The target is an ArpU family phage transcriptional regulator from Terribacillus.

Target sequence: MLEYISKADRKIVRKSVEDLFERYRMAKFLGKAEEEFKPLIDAIYRLPEVEKKLVVAKYLSNESEYLADYQVYSYHFDPPISQVTYTKIRDRAFLKLALIFNLCPELDLLGEKGNV

Starting binder sequence: SRAARIIELLEEAAKGNPAEFEVAVDIILRMDSDDPPFGLSPSEGREIFRALVRATRAYRRRQEEEEAARS

Predicted starting complex, target first:
Amino acid sequence: MLEYISKADRKIVRKSVEDLFERYRMAKFLGKAEEEFKPLIDAIYRLPEVEKKLVVAKYLSNESEYLADYQVYSYHFDPPISQVTYTKIRDRAFLKLALIFNLCPELDLLGEKGNV
Amino acid sequence: SRAARIIELLEEAAKGNPAEFEVAVDIILRMDSDDPPFGLSPSEGREIFRALVRATRAYRRRQEEEEAARS
């Protein structure tokens, strides 16, 4: 699905999904996450295995704030994957979450053209 | 065709039915599978992507409208 959106749009999607994970981490810290974020967690665990592994390791773990991307693609994958492959897997997972939860409602994902 | 049937399912999901929206979610999760069971051409894939965007936005909008109507 990434082939249908621009590189600039991928950055917007990434920011929106990372903001969602920040809200999740805050809610979890306050002990208020389970009901509100259950649909997000369910969708993450339905992702393909490599996408799920990436998202769980980098964004759901309690130590996720302290993990660099390098540590994930070097040590949470066996065999390790490249930074380019890691970015593709992440952006694929993030686009799926953004669609399911409508995280980027103002983004022109349809490439609409004016009727002339 | 298979693409046309998928698009029809996504249009039903846009009507706000939770069971039909679950079909849309399943398609999203499977769209980038390394298994090409859909056999989609590039143009068919783009049409399905556009239908997914429309369905998910329409579903979420209807949910928001229903919650507002309950207040």

All structures and effects on binding described here come from computer prediction, not from experiment.

Candidate 1 edits the starting binder, D to Y at position 26 in helix 2, where D26 grazes target R46. Is this variant predicted to weaken or strengthen association with the target?

Result: It does neither. Y26 finds no steady contact, and the starting design remains the current lead.

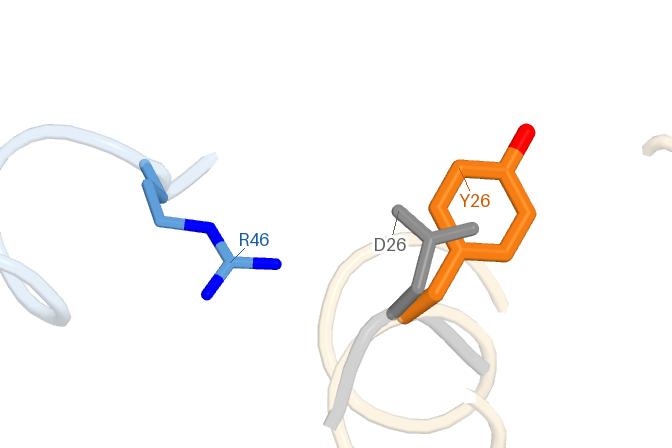
D to Y at binder position 26 near target R46, with the old side chain gray, the new one orange and target residues blue. Only one of the repeated predictions is pictured each time, with dashes for its possible hydrogen bonds; only those that persist from model to model count as bonds in the text.

Candidate 2 combines M to F at position 31 in helix 2 with R to K at position 46 in helix 3. Binder M31 rests on target M1, and binder R46 on target Y4. In which direction do the edits push predicted binding?

Result: Upward, and this becomes the current lead. F31 touches both target M1 and Y4, while K46 stays against Y4 and adds a backbone hydrogen bond with it. Binder D32 also escapes the like charge of target E3. A snugger fit around the target's N-terminus may explain the gain, but neither edit is tested alone.

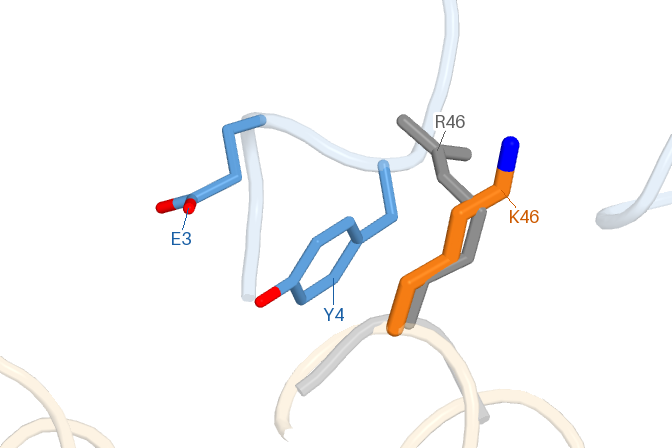
R to K at binder position 46, with target E3 and Y4.

Candidate 3 pairs A to G at position 58 with R to F at position 60, both in helix 3. A58 has no steady target contact, while R60 hydrogen-bonds to the backbone of target I100 and lies against F101 and N102. Is the binder predicted to bind better?

Result: Yes, better, and both edits pass into the current lead. G58 makes no contact, and F60 gives up the hydrogen bond to nestle against target I100, F101 and N102. Contacts shift elsewhere too: binder I28 and F49 reach target L99 and L95, respectively, while binder E22 loses its salt bridge to target R46. An aromatic ring plausibly suits this largely hydrophobic patch, though G58 may contribute.

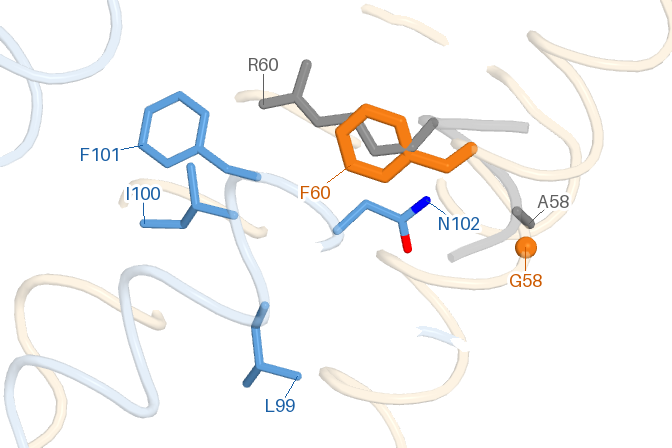
R to F at binder position 60 and A to G at position 58, with target L99, I100, F101 and N102.

Candidate 4 has R to L at position 50 in helix 3. R50 leans on target L110, hydrogen-bonds to its backbone and forms a salt bridge with target E112. Does modelled association weaken or strengthen?

Result: Neither, so the current lead stands. L50 keeps only the packing against target L110, which binder R54 now joins. The polar bonds at position 50 appear dispensable.

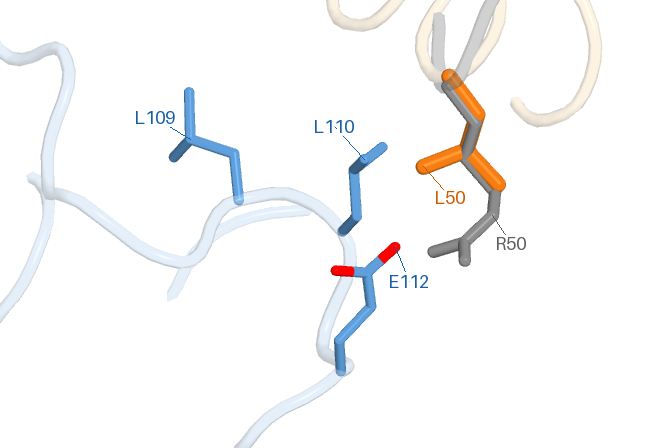
R to L at binder position 50, with target L109, L110 and E112.

Candidate 5 carries R to H at position 54 and R to W at position 57, in helix 3. R54 brushes target L110, while R57 lies against target P105 and hydrogen-bonds to the backbone of C104 and L107. Which way does predicted binding move?

Result: Downward, and both edits are dropped. H54 gains packing on target L110 and a hydrogen bond to E112, but W57 bonds only to the backbone of P105. Binder R50 also loses its hydrogen bond to target L110. Arginine can donate to several backbone carbonyls at once, and losing that grip at position 57 is a likely cost.

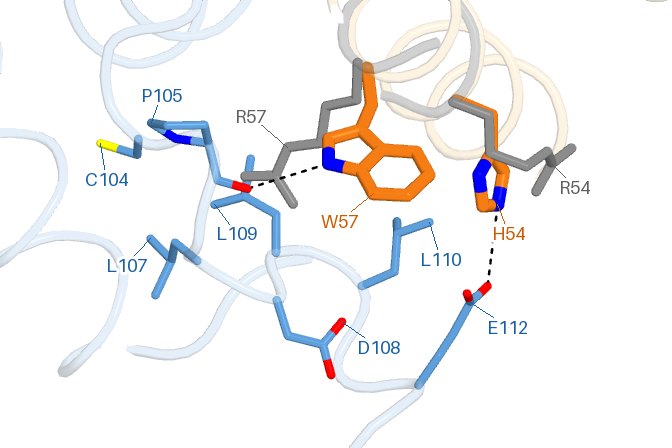
R to W at binder position 57 and R to H at position 54, with target C104, P105, L107, L110 and E112.

Candidate 6 makes D to E at position 32, in the loop after helix 2, and F to L at position 60. D32 skims target R92, and F60 covers target I100, F101 and N102. Is binding expected to improve?

Result: No, it is far worse, and the current lead is kept. E32 reaches target P48 and forms a backbone hydrogen bond with R92, but L60 no longer touches I100. Binder R50 loses its salt bridge to target E112. Leucine may cover the patch too poorly, although the longer acid at position 32 could share the blame.

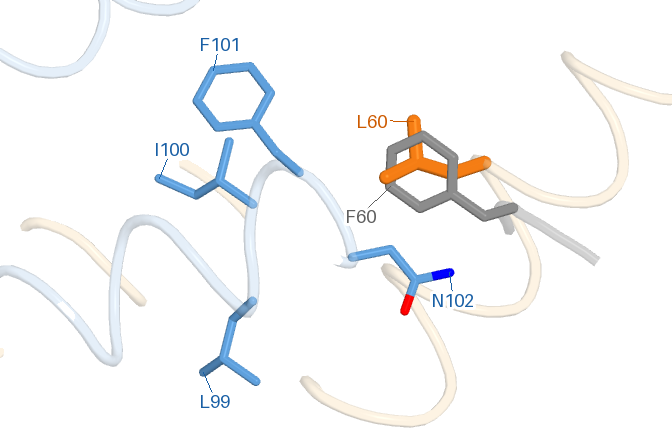
F to L at binder position 60, with target L99, I100, F101 and N102.

Candidate 7 joins F to M at position 31 with R to Y at position 50. F31 sits on target M1 and has a backbone hydrogen bond with K96, while R50 engages target L110 and E112. Does the variant weaken or strengthen predicted association?

Result: It does neither and is set aside. M31 preserves those contacts, and Y50 retains only the packing on target L110. Position 50 again seems to manage without polar bonds, and the easy return to methionine cautions against crediting F31 alone for candidate 2.

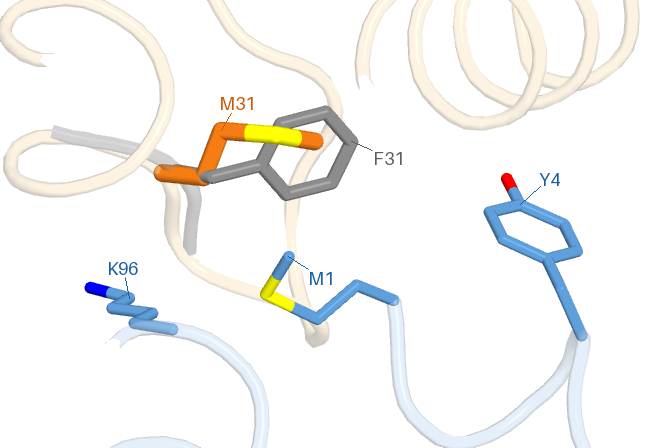
F to M at binder position 31, with target M1, Y4 and K96.

Candidate 8 has P to D at position 42, early in helix 3, where P42 is in faint contact with target Y4. In which direction does this push computed binding?

Result: Nowhere; it stays put, as does the current lead. D42 is just as marginal to the interface as the proline.

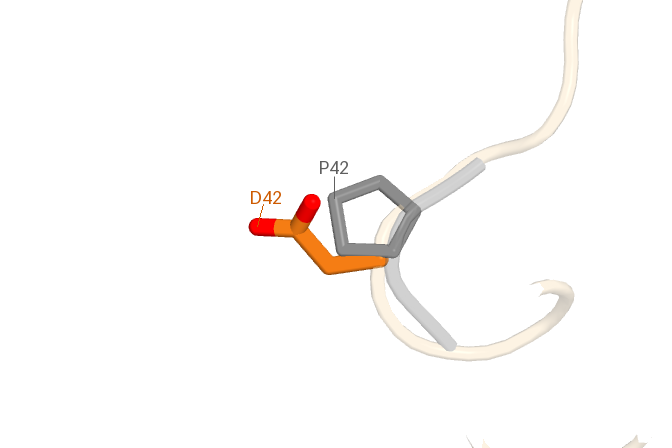
P to D at binder position 42, with no target residue close enough to draw.

Candidate 9 makes G to R at position 45 in helix 3, where G45 only grazes target Y4. Is the binder predicted to bind better?

Result: Yes, better, and R45 enters the current lead. It too only grazes target Y4, so its own contacts do not explain the gain. Binder D32 regains packing on target R92 and a hydrogen bond to the M1 backbone, though it nears E3 again. Binder I28 leaves target L99, and binder F31 loses its bond with target K96. Replacing a flexible glycine may steady the helix.

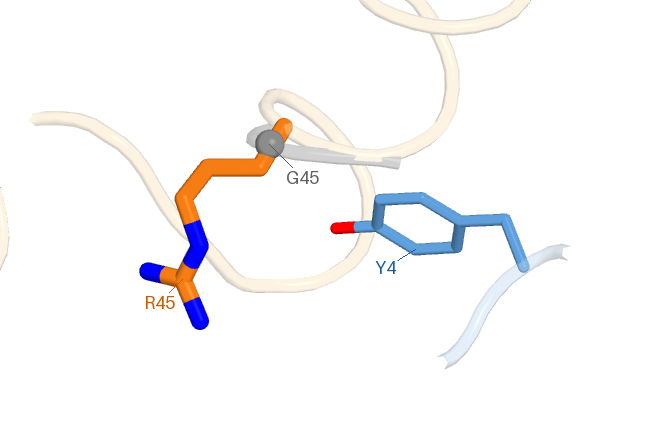
G to R at binder position 45, with target Y4.

Candidate 10 combines S to D at loop position 33 with E to R at position 64 in helix 3. Neither original residue holds a target contact. Does predicted association weaken or strengthen?

Result: Neither, and the edits are not kept. D33 and R64 merely brush target P48 and N102, respectively. A salt bridge forms between binder D32 and target K96, without evident benefit.

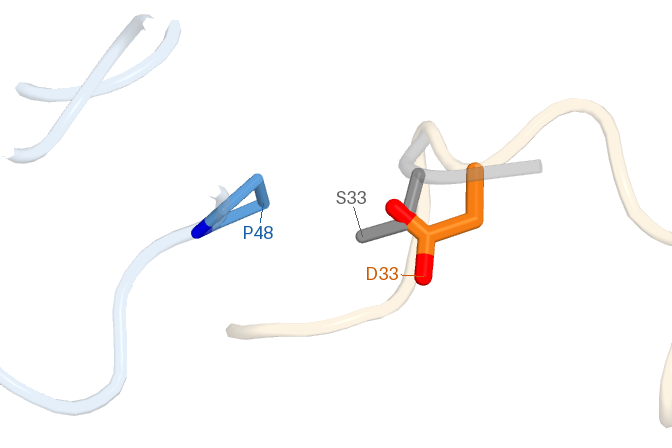
S to D at binder position 33, with target P48.

Candidate 11 has D to P at loop position 34, where D34 makes no lasting contact with the target. Which way does modelled binding go?

Result: It stays put, leaving the current lead in place. P34 is also clear of the target, and the bridge from binder D32 to target K96 again brings no gain.

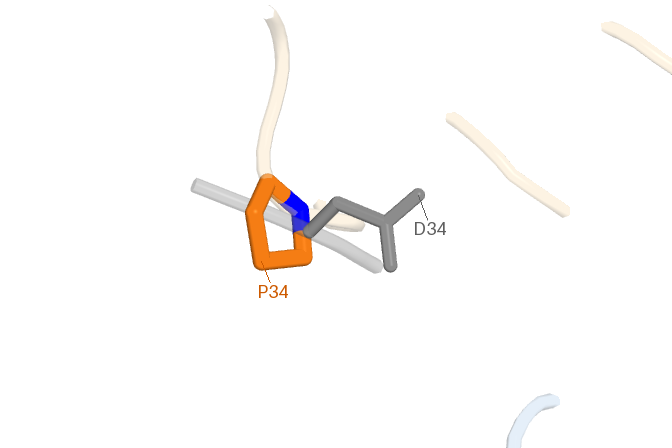
D to P at binder position 34, with no target residue near enough to show.

Candidate 12 pairs R to N at position 2 in helix 1 with S to D at position 43 in helix 3, both off the interface. Is better binding predicted?

Result: No, about the same, so the current lead holds. Neither new side chain engages the target, which probably explains why the charge changes matter little.

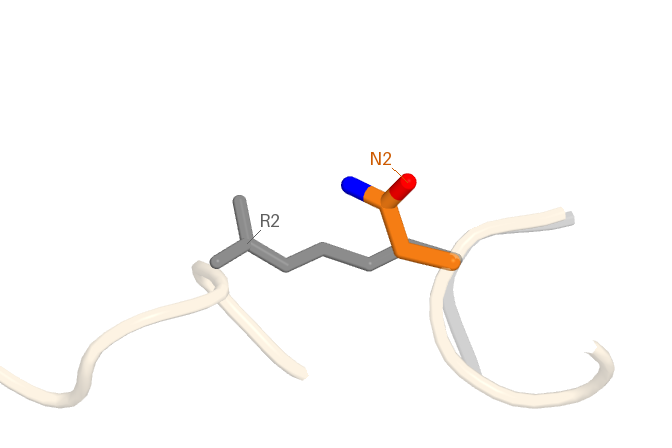
R to N at binder position 2, with no target residue in range.

Candidate 13 carries I to L at position 7 in helix 1 and E to A at position 67 in helix 3. Neither site has a steady target contact. Is association expected to weaken or strengthen?

Result: Neither, and the current lead is unchanged. L7 and A67 both suit a helix, but add nothing to the interface.

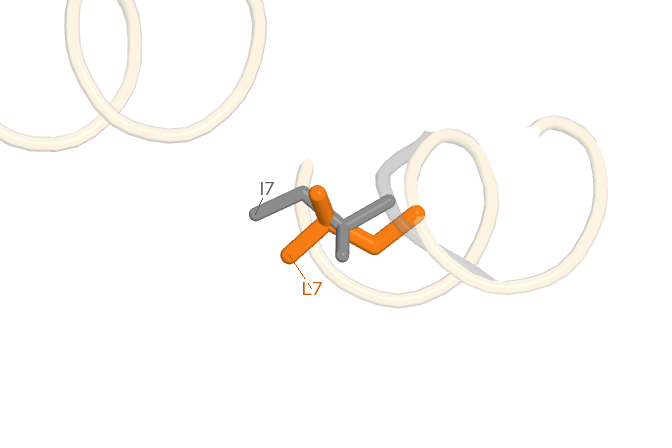
I to L at binder position 7, with no target residue close enough to draw.

Candidate 14 tries R to N at position 2 alone, where R2 has no hold on the target. In which direction does it push predicted binding?

Result: Nowhere, and it is left out. N2 makes no steady contact either, in keeping with candidate 12.

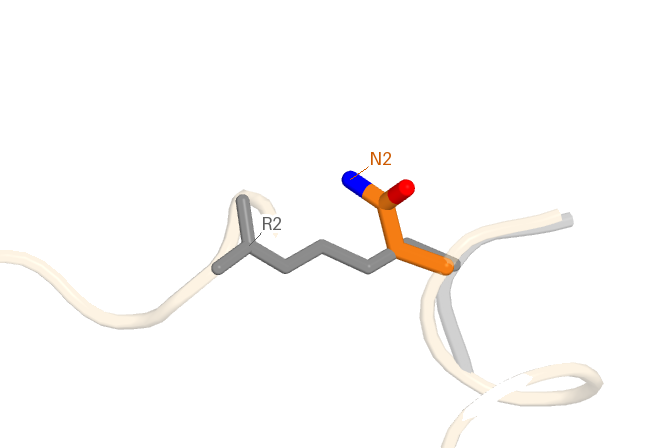
R to N at binder position 2, with no target residue near enough to show.

Candidate 15 makes L to F at position 29 in helix 2 and R to H at position 57. L29 nestles among target R46, L47 and I100, with a backbone hydrogen bond to K96. R57 bonds to the backbone of target C104 and L107 and rests on P105 and L109. Does computed binding improve?

Result: No, it is worse, and the current lead stays. F29 adds target A43 to its packing but loses the K96 bond, while H57 only skims the loop that arginine held. Histidine is probably too short to replace those bonds, though F29 may also cost something.

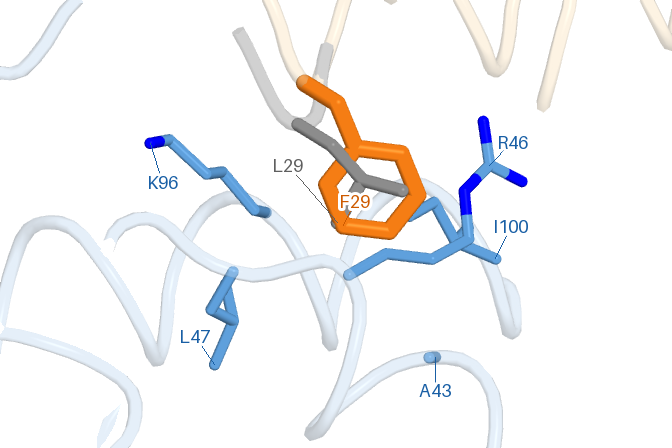
L to F at binder position 29, with target A43, R46, L47, K96 and I100.

Candidate 16 joins K to G at position 15 in helix 1 with F to L at loop position 38. Neither residue steadily touches the target. Does the variant weaken or strengthen modelled association?

Result: It does neither and is not adopted. G15 and L38 stay off the interface. Shifts elsewhere, including a restored salt bridge between binder E22 and target R46, yield no net gain.

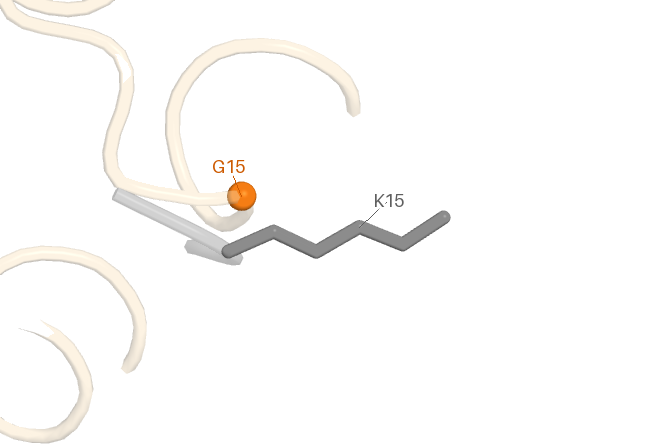
K to G at binder position 15, with no target residue in range.

Candidate 17 has F to L at position 21 in helix 2 and F to V at position 60. F21 lightly touches target I100, while F60 spans target I100, F101 and N102. Which way do the edits push predicted binding?

Result: Downward, so both are discarded. L21 loses touch with the target, and V60 reaches only target N102. As in candidate 6, a smaller side chain at position 60 leaves hydrophobic surface uncovered, a likely cause that the second edit keeps uncertain.

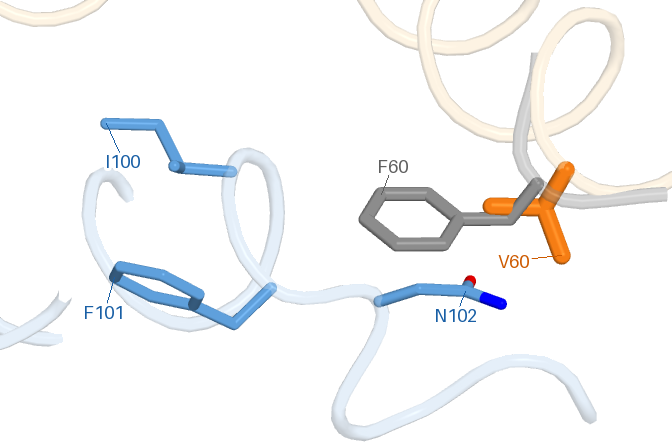
F to V at binder position 60, with target I100, F101 and N102.

Candidate 18 combines R to F at position 45 with R to L at position 57. R45 grazes target Y4, and R57 grips the target loop from C104 to L109. Is the binder expected to bind better?

Result: No, worse, and the current lead is retained. F45 settles against target Y4, but L57 just brushes N102 and P105, and its side chain cannot donate hydrogen bonds. Binder F31 also leaves target Y4, and binder D32 loses its bond to target M1. The pattern again points to R57, though giving up R45 may matter too.

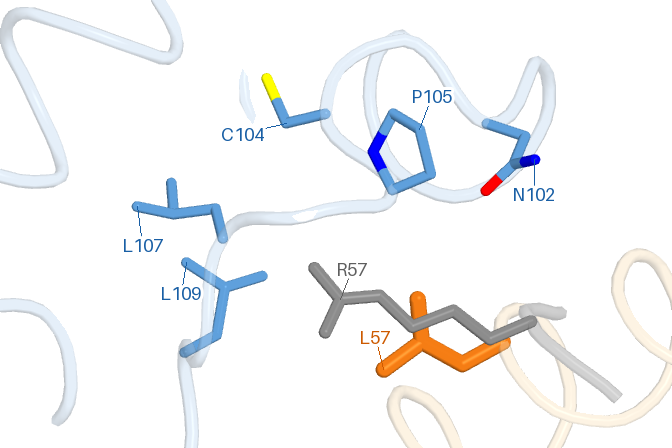
R to L at binder position 57, with target N102, C104, P105, L107 and L109.

Candidate 19 pairs S to D at position 33 with E to Q at position 44 in helix 3, neither of which holds a target contact. Does predicted association weaken or strengthen?

Result: Neither, so the current lead stands. D33 skims target P48, Q44 makes no steady contact, and the bridge from binder D32 to target K96 returns to no clear effect.

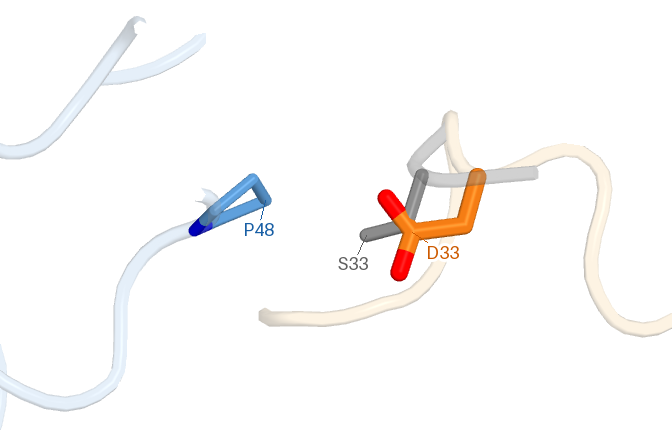
S to D at binder position 33, with target P48.

The best design is candidate 9, predicted to bind far better than the start, with a confidently modelled interface. It carries M to F at position 31, G to R at 45, R to K at 46, A to G at 58 and R to F at 60.

Final binder sequence: SRAARIIELLEEAAKGNPAEFEVAVDIILRFDSDDPPFGLSPSERKEIFRALVRATRGYFRRQEEEEAARS

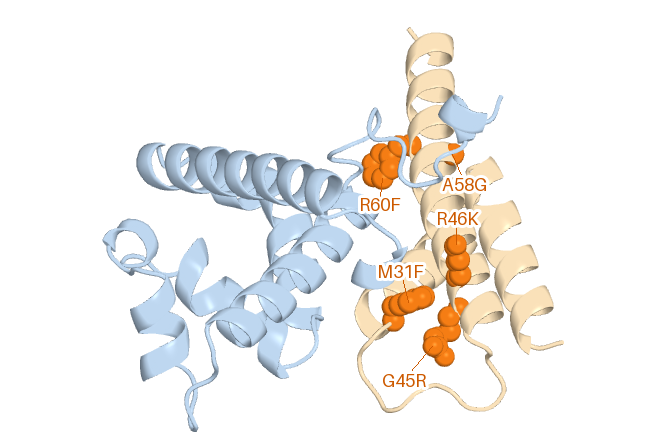
The final complex, with the target pale blue, the binder pale orange and side chains that differ from the start as orange spheres.

The predictions favor a largely hydrophobic interface built on helices 2 and 3. Binder V25, I28 and L29 gather around target I100, while F31, K46 and F49 cover the target's N-terminus around M1 and Y4. Binder V53 meets target L109 and L110, and at the edge binder D26 pairs with target R46.

They also favor an aromatic ring at binder position 60, over target I100, F101 and N102, and arginine at position 57 to bond with the backbone of target C104 and L107. Arginine is preferred to glycine at position 45, perhaps for indirect reasons, while position 50 accepts arginine, leucine or tyrosine against target L110.

They argue against shrinking F60 or replacing R57, although each such edit came with a partner, and they offer little reward for extra peripheral salt bridges or edits to helix 1.